Substitutions in a minibinder for Trichinella tubulin-specific chaperone A

The starting design is a helical minibinder of 70 residues that lays its second helix along the helices of Trichinella tubulin-specific chaperone A and reaches the target's C-terminal loop. All structures and outcomes here come from computation, and none from experiment.

Target sequence: MANRRRLFIQTNVVSRLIKDQRLYLQEFHSYQAQLQQLRHNNEDPDAILKMSKLVDESLMMVNDSAARLNNACKELCDQVKDLAALGDEEDVALSDRAKRILEEAQTVISSFVPPDPM

Starting design: SKEEELAKLEKEKAELEAKLAELKAKYEEAKEASEGPGGIEAVDLQAKYGMQIYETKYQLYDVINKIALI

The predicted pose of the binder on its target:
């Protein structure tokens, strides 16, 4: 009973953290693309420096969010293992949803692309 | 010397690229296994390799930036 509720809540926590990670990655890649354009166009050094700082700051947010998502995924995986040990057929749907969310989390984490060299 | 530092960084870059290729193979193997019997243990492995891929890409980013500054 408490394990099913905890699994449901944790699945929703992971789902929310996935959305957060996507937004941070989108912001980071957007700032990176802007920085690359400024450098390619040989733009004002002050503008390049300011954009470089935004890139660094957004990457820090990506890293912090990825760590939180990873920790939440580890907890969810443990809860799925605990629930599977009970063997209740009603819990299969909960476990399947959790597994799909865990796979989606991995897709998001692995979508990080290192920037091209300057 | 700059030449020694560049050679060290390029060696580190090559090692990280090899590690990344190995982790990607393990990640895909675990992903395929997650769809079969005993799938939750494979999901756990997939997540482990996925985070290691992320960390390796971050280290590669750091090394690439250091090379660019030389």

At one end of that helix, binder I40 sits among target C77, V80, K81 and K99, while binder E41 and D44 form salt bridges with K81. In the middle, binder M51, Y54 and Y58 face the target helix running from L59 to N70. Further along, binder K57, Y61 and I64 meet the target's loop, from F112 to P117. From the binder's first helix, Y27 reaches target Q106.

1. How does M51S/Y54N look for binding? Poor; predicted binding deteriorates sharply. In the starting design, M51 rests on target N70, while Y54 lies among target V62, N63, A66, I109 and F112 and hydrogen-bonds to N63. Short polar side chains probably cannot cover this largely nonpolar surface, and the variant cannot be placed reliably. The starting design stays.

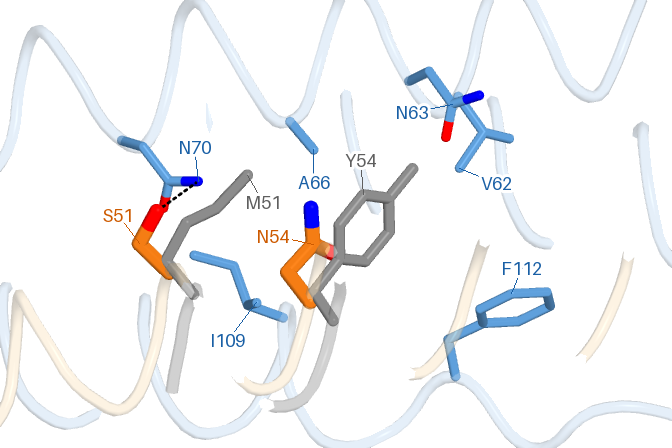
Y54N and M51S near target V62, N63, A66, N70, I109 and F112, with old side chains gray, new ones orange and target residues blue. These views use one predicted model apiece and draw its polar contacts as dashes; some don't hold up in repeat predictions, and the text doesn't count them.

2. Is Y27R/Y58Q better, worse or the same for binding as the best design so far? Better, by prediction, and both substitutions are carried forward. Y27 leaned on target Q106, whereas R27 hydrogen-bonds to target S110. Q58 keeps the tyrosine's hydrogen bond to target N63 and lies against target F112 instead of L59. Binder S34 also gains a hydrogen bond to target E103. Flexible polar side chains may suit these spots, though the credit cannot be divided.

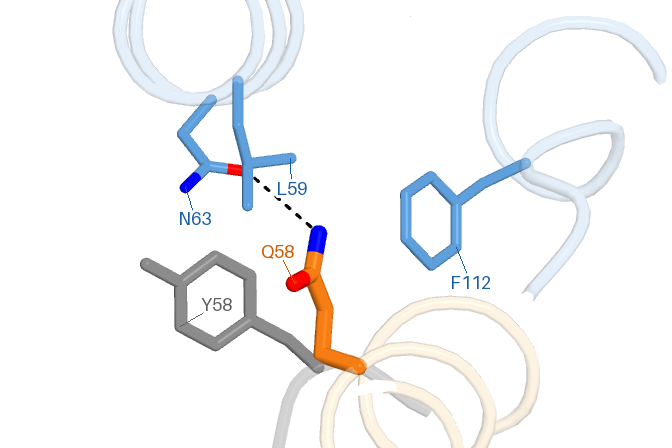
Y58Q with target L59, N63 and F112.

3. Would you keep Q46R or drop it? Keep it; predicted binding improves greatly, making this the best design so far. Q46, on the second helix, only grazed target E103 and Q106. R46 lies along E103 and forms a salt bridge with it, while binder S34 gives up its hydrogen bond there. The gain plausibly comes from combining opposite charge with close packing.

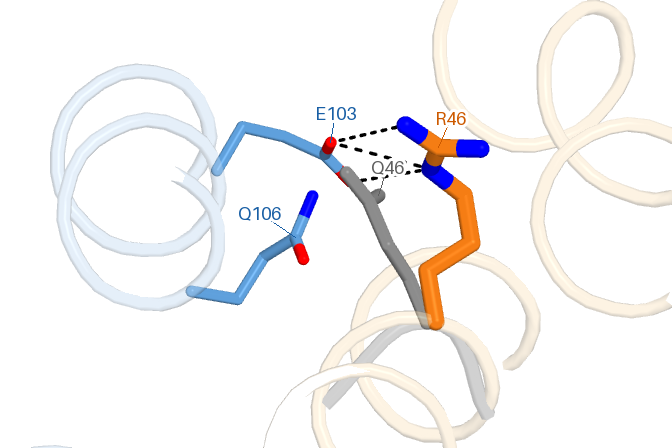
Q46R with target E103 and Q106.

4. Does M51L/Y61T gain or lose affinity compared with the best design so far? It loses a great deal of predicted affinity and is dropped. M51 touched target N70, and Y61 spread across target F28, L59, F112, P114 and P115, with a hydrogen bond to Q32. The variant has no dependable placement, so the contacts cannot say which substitution does the harm.

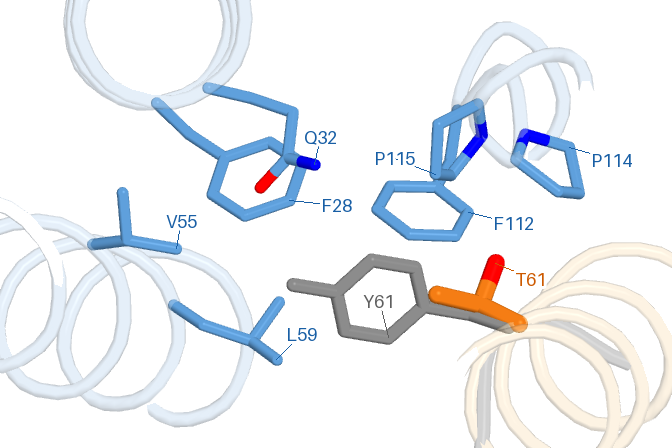
Y61T, laid onto the earlier pose, with target F28, Q32, L59, F112, P114 and P115.

5. Does I40E represent an improvement in binding? No, it is a large predicted regression. I40, at the start of the second helix, nestled against target C77, V80, K81 and K99, and with glutamate no clear binding arrangement emerges. The lysines might seem to invite an acid, but their long carbon chains, together with C77 and V80, probably form a patch that prefers a nonpolar partner.

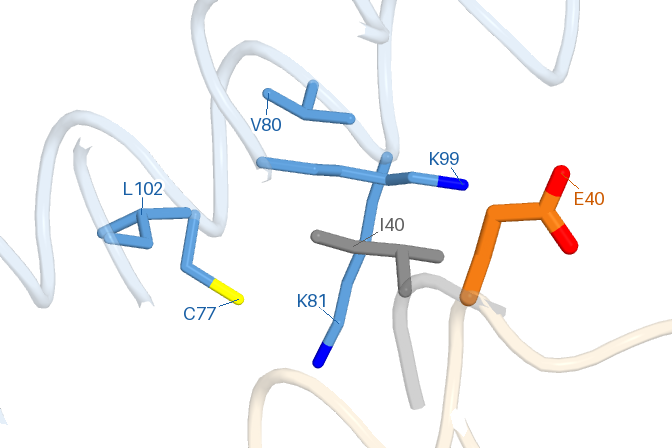
I40E, laid onto the earlier pose, with target C77, V80, K81, K99 and L102.

6. Does G38Y make this binder stickier? No, it is predicted to be far less sticky. G38 lies in the loop between the binder's helices, where its backbone hydrogen-bonded to target K99. The variant's position on the target is uncertain. Glycine allows backbone shapes that other residues resist, so tyrosine may distort the turn or simply crowd it.

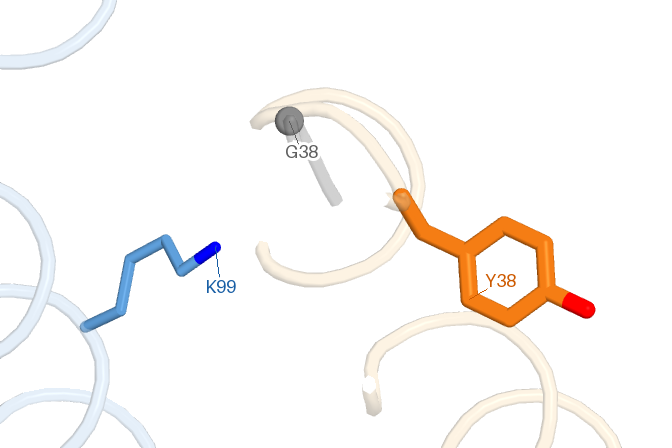
G38Y, laid onto the earlier pose, with target K99.

7. How does I40V/V43A look for binding? Poor; computed binding falls steeply. I40 occupied the patch around target C77 and V80, and V43, a helical turn away, met target K99, L102 and E103. Both replacements are nonpolar but smaller, and the variant finds no convincing fit. Side-chain volume seems to matter here, though either substitution could be responsible.

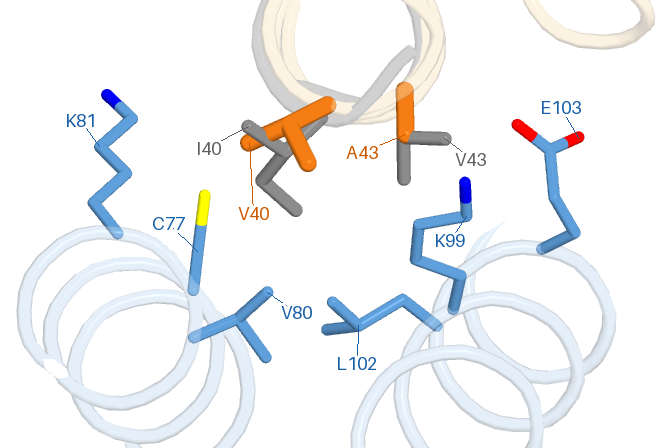
I40V/V43A, laid onto the earlier pose, with target C77, V80, K81, K99, L102 and E103.

8. Is E41W/Y61V better, worse or the same as the best design so far? Much worse for predicted binding. Tryptophan cannot reproduce the salt bridge from E41 to target K81, and valine lacks the reach of Y61 toward target F28, Q32 and L59. With both ends of the helix changed and no trustworthy model of the complex, the cause stays open.

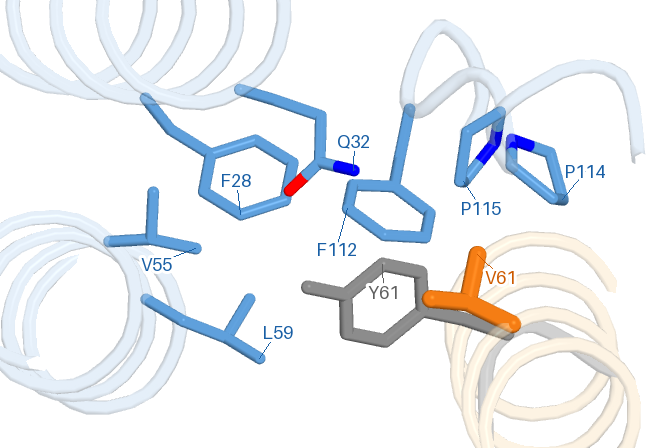
Y61V, laid onto the earlier pose, with target F28, Q32, L59, F112, P114 and P115.

9. Would you keep Q58V/Y61V or drop it? Drop it; modelled binding suffers badly. The binder sits in a different pose. V58 meets target I109 and S110, where Q58 met N63 and F112, and V61 meets target N70 and I109, having left all the tyrosine's partners. Valine's side chain cannot hydrogen-bond to target N63, which may help explain the move.

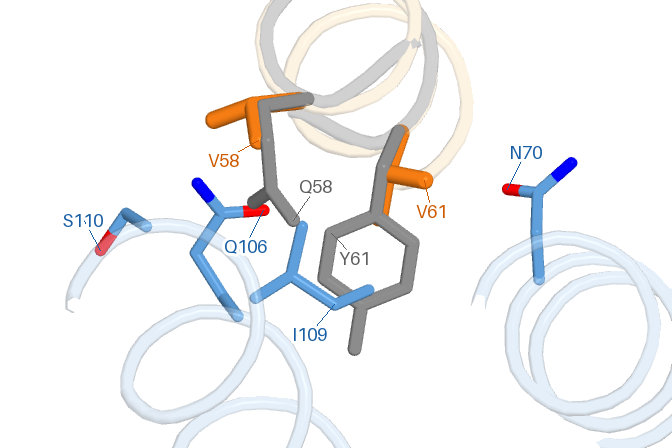
Y61V and Q58V, with the old binder laid onto the new pose, near target N70, Q106, I109 and S110.

10. Does V43A/Q58Y gain or lose affinity? It is predicted to lose heavily. Alanine trims the side chain that touched target K99, L102 and E103, and the original tyrosine replaces the glutamine that spanned target N63 and F112. No reliable complex results. Trial 7 also contains V43A, which casts suspicion on it, but neither trial isolates it.

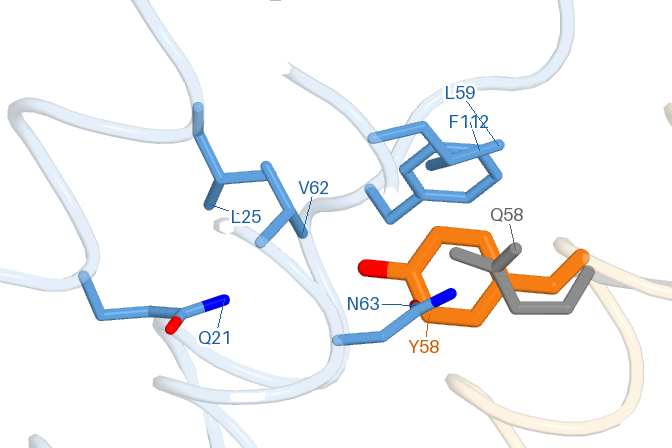
Q58Y, laid onto the earlier pose, with target Q21, L25, L59, V62, N63 and F112.

11. Is S34N an improvement in binding? No, the prediction is a severe regression. S34, near the end of the first helix, only brushed target K99 and E103, yet with asparagine the binder cannot be positioned with any certainty. Such faint contacts do not explain the result.

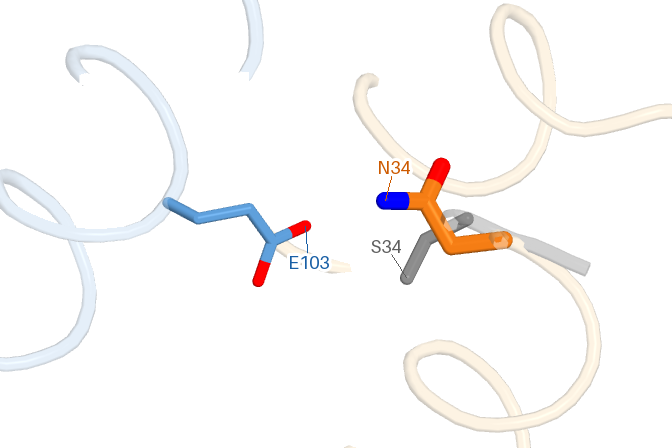
S34N, laid onto the earlier pose, with target E103.

12. Does Q58W make the binder stickier? No, it is expected to be much less sticky. W58 still hydrogen-bonds to target N63, but it lies against target L59 and N63 instead of F112, and binder Y61 also loses touch with F112. The hydrogen bond alone therefore seems insufficient, and the bulky ring may disturb the fit against the target's loop.

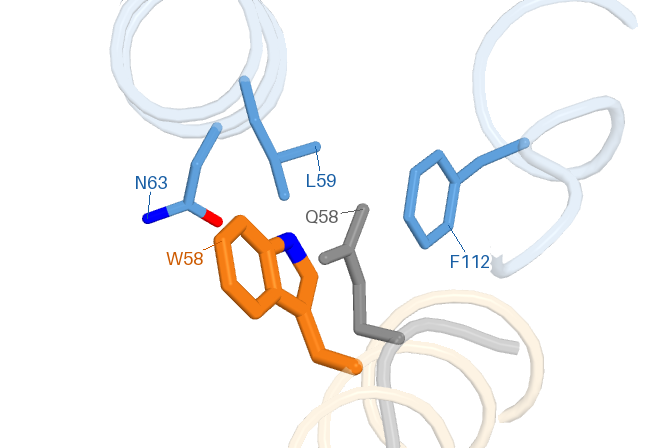
Q58W with target L59, N63 and F112.

13. How does Y61G/A68L look for binding? Promising: predicted binding improves, and this becomes the best design so far. G61 gives up the tyrosine's broad contacts and its hydrogen bond to target Q32, and only skims target P114 and P115. A68 had no steady partner, while L68 lightly touches target D116 and P117. Binder I64 gains contact with target P115. The target's loop may settle better against the helix, but the contacts do not fully explain the gain, and neither substitution is tested alone.

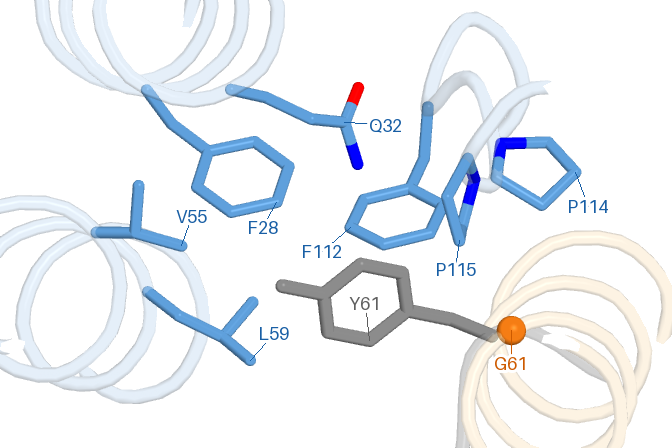
Y61G with target F28, Q32, L59, F112, P114 and P115.

14. Is I40T/D44V better, worse or the same as the best design so far? Far worse in predicted binding. The pose shifts, and T40 leaves target C77, V80 and K81 to touch A84 and hydrogen-bond to K99. V44 covers the vacated patch but cannot keep the aspartate's salt bridge to target K81. Binder E41 loses its bridge too, and binder R27 loses hydrogen bonds to target Q106 and S110. Binder A47 and K48 gain contacts with target Q106 and C77 respectively, but K48 also nears the like-charged K81. The new packing apparently cannot repay the lost polar pairings.

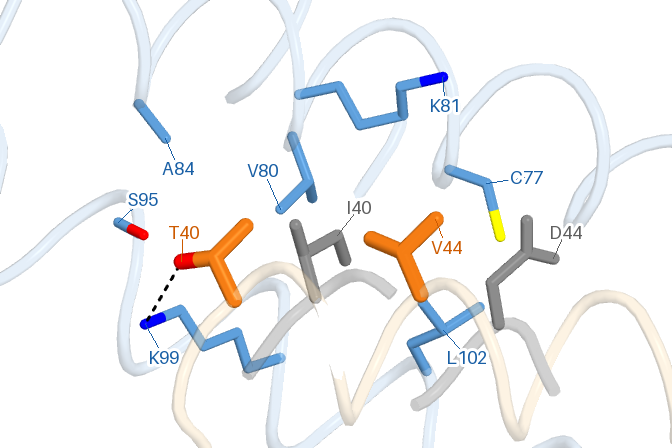
I40T/D44V with target C77, V80, K81, A84 and K99.

15. Would you keep Q58N/L60F or drop it? Drop it; predicted binding suffers greatly. Q58 linked target N63 and F112, while L60 made only glancing contact with target P114. Asparagine, one carbon shorter than glutamine, may fall short of those partners, or phenylalanine may crowd the target's loop. The modelled complex is too uncertain to tell.

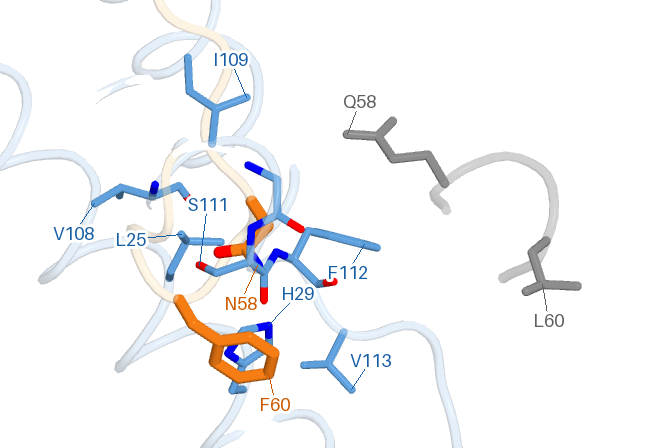
Q58N/L60F, laid onto the earlier pose, with target L25, H29 and V108 through V113.

16. Does R46K gain or lose affinity? It loses predicted affinity by a wide margin. K46 still forms a salt bridge with target E103, but lacks the arginine's snug contact with that residue. Positive charge alone appears not to be enough, and arginine's broad, flat guanidinium group probably supplies a fit that lysine cannot.

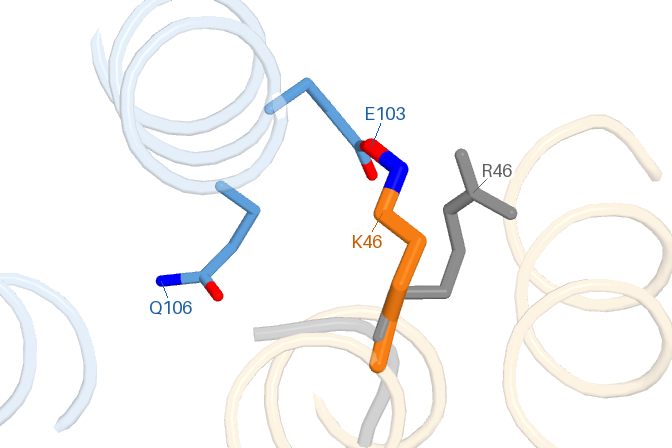
R46K with target E103 and Q106.

17. Does G39Q/G50Y represent an improvement in binding? No, it is a major computed regression. G39, in the binder's loop, lay just within reach of target K99, and G50, midway along the second helix, lightly met target Q106, I109 and S110. The variant has no well-defined position on the target. Tyrosine may wedge the helices apart, or glutamine may strain the turn.

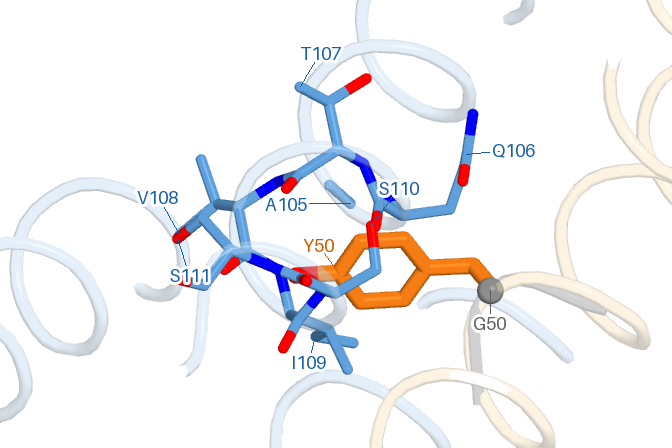
G50Y, laid onto the earlier pose, with target A105 through S111.

The best design overall is that of trial 13. It carries Y27R/Q46R/Y58Q/Y61G/A68L, has a confidently modelled interface, and is predicted to bind far better than the starting design.

Final design: SKEEELAKLEKEKAELEAKLAELKAKREEAKEASEGPGGIEAVDLRAKYGMQIYETKQQLGDVINKILLI

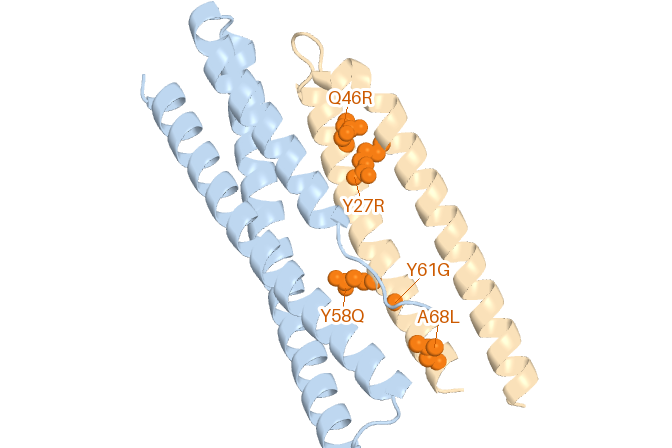
The whole final complex, with the target pale blue, the binder pale orange and the side chains that differ from the start as orange spheres.

What does this target want from a binder? The predictions favor a long helix with nonpolar anchors flanked by well-fitted polar side chains. At one end, they favor binder I40 and V43 against the patch formed by target C77, V80, K99 and L102, acids at 41 and 44 facing target K81, and arginine at 46 against target E103. That arginine is the clearest single gain, and neither glutamine nor lysine comes close.

In the middle, the favored design keeps M51 on target N70 and the aromatic Y54 against target A66, I109 and F112. Hydrogen bonds run from binder Y54 and Q58 to target N63, from binder R27 to target Q106 and S110, and from binder K57 to the target backbone at S110 and F112. At the far end, the nonpolar binder I64 meets target P115 and P117, and position 61 needs no large ring, at least when glycine there is paired with L68.

The predictions argue against an acid at binder position 40, shrinking 40 and 43 together, short polar residues at both 51 and 54, and tryptophan at 58. They also favor leaving the binder's small residues S34, G38, G39 and G50 alone, since every variant that enlarges them fares far worse, although the last two are only changed together.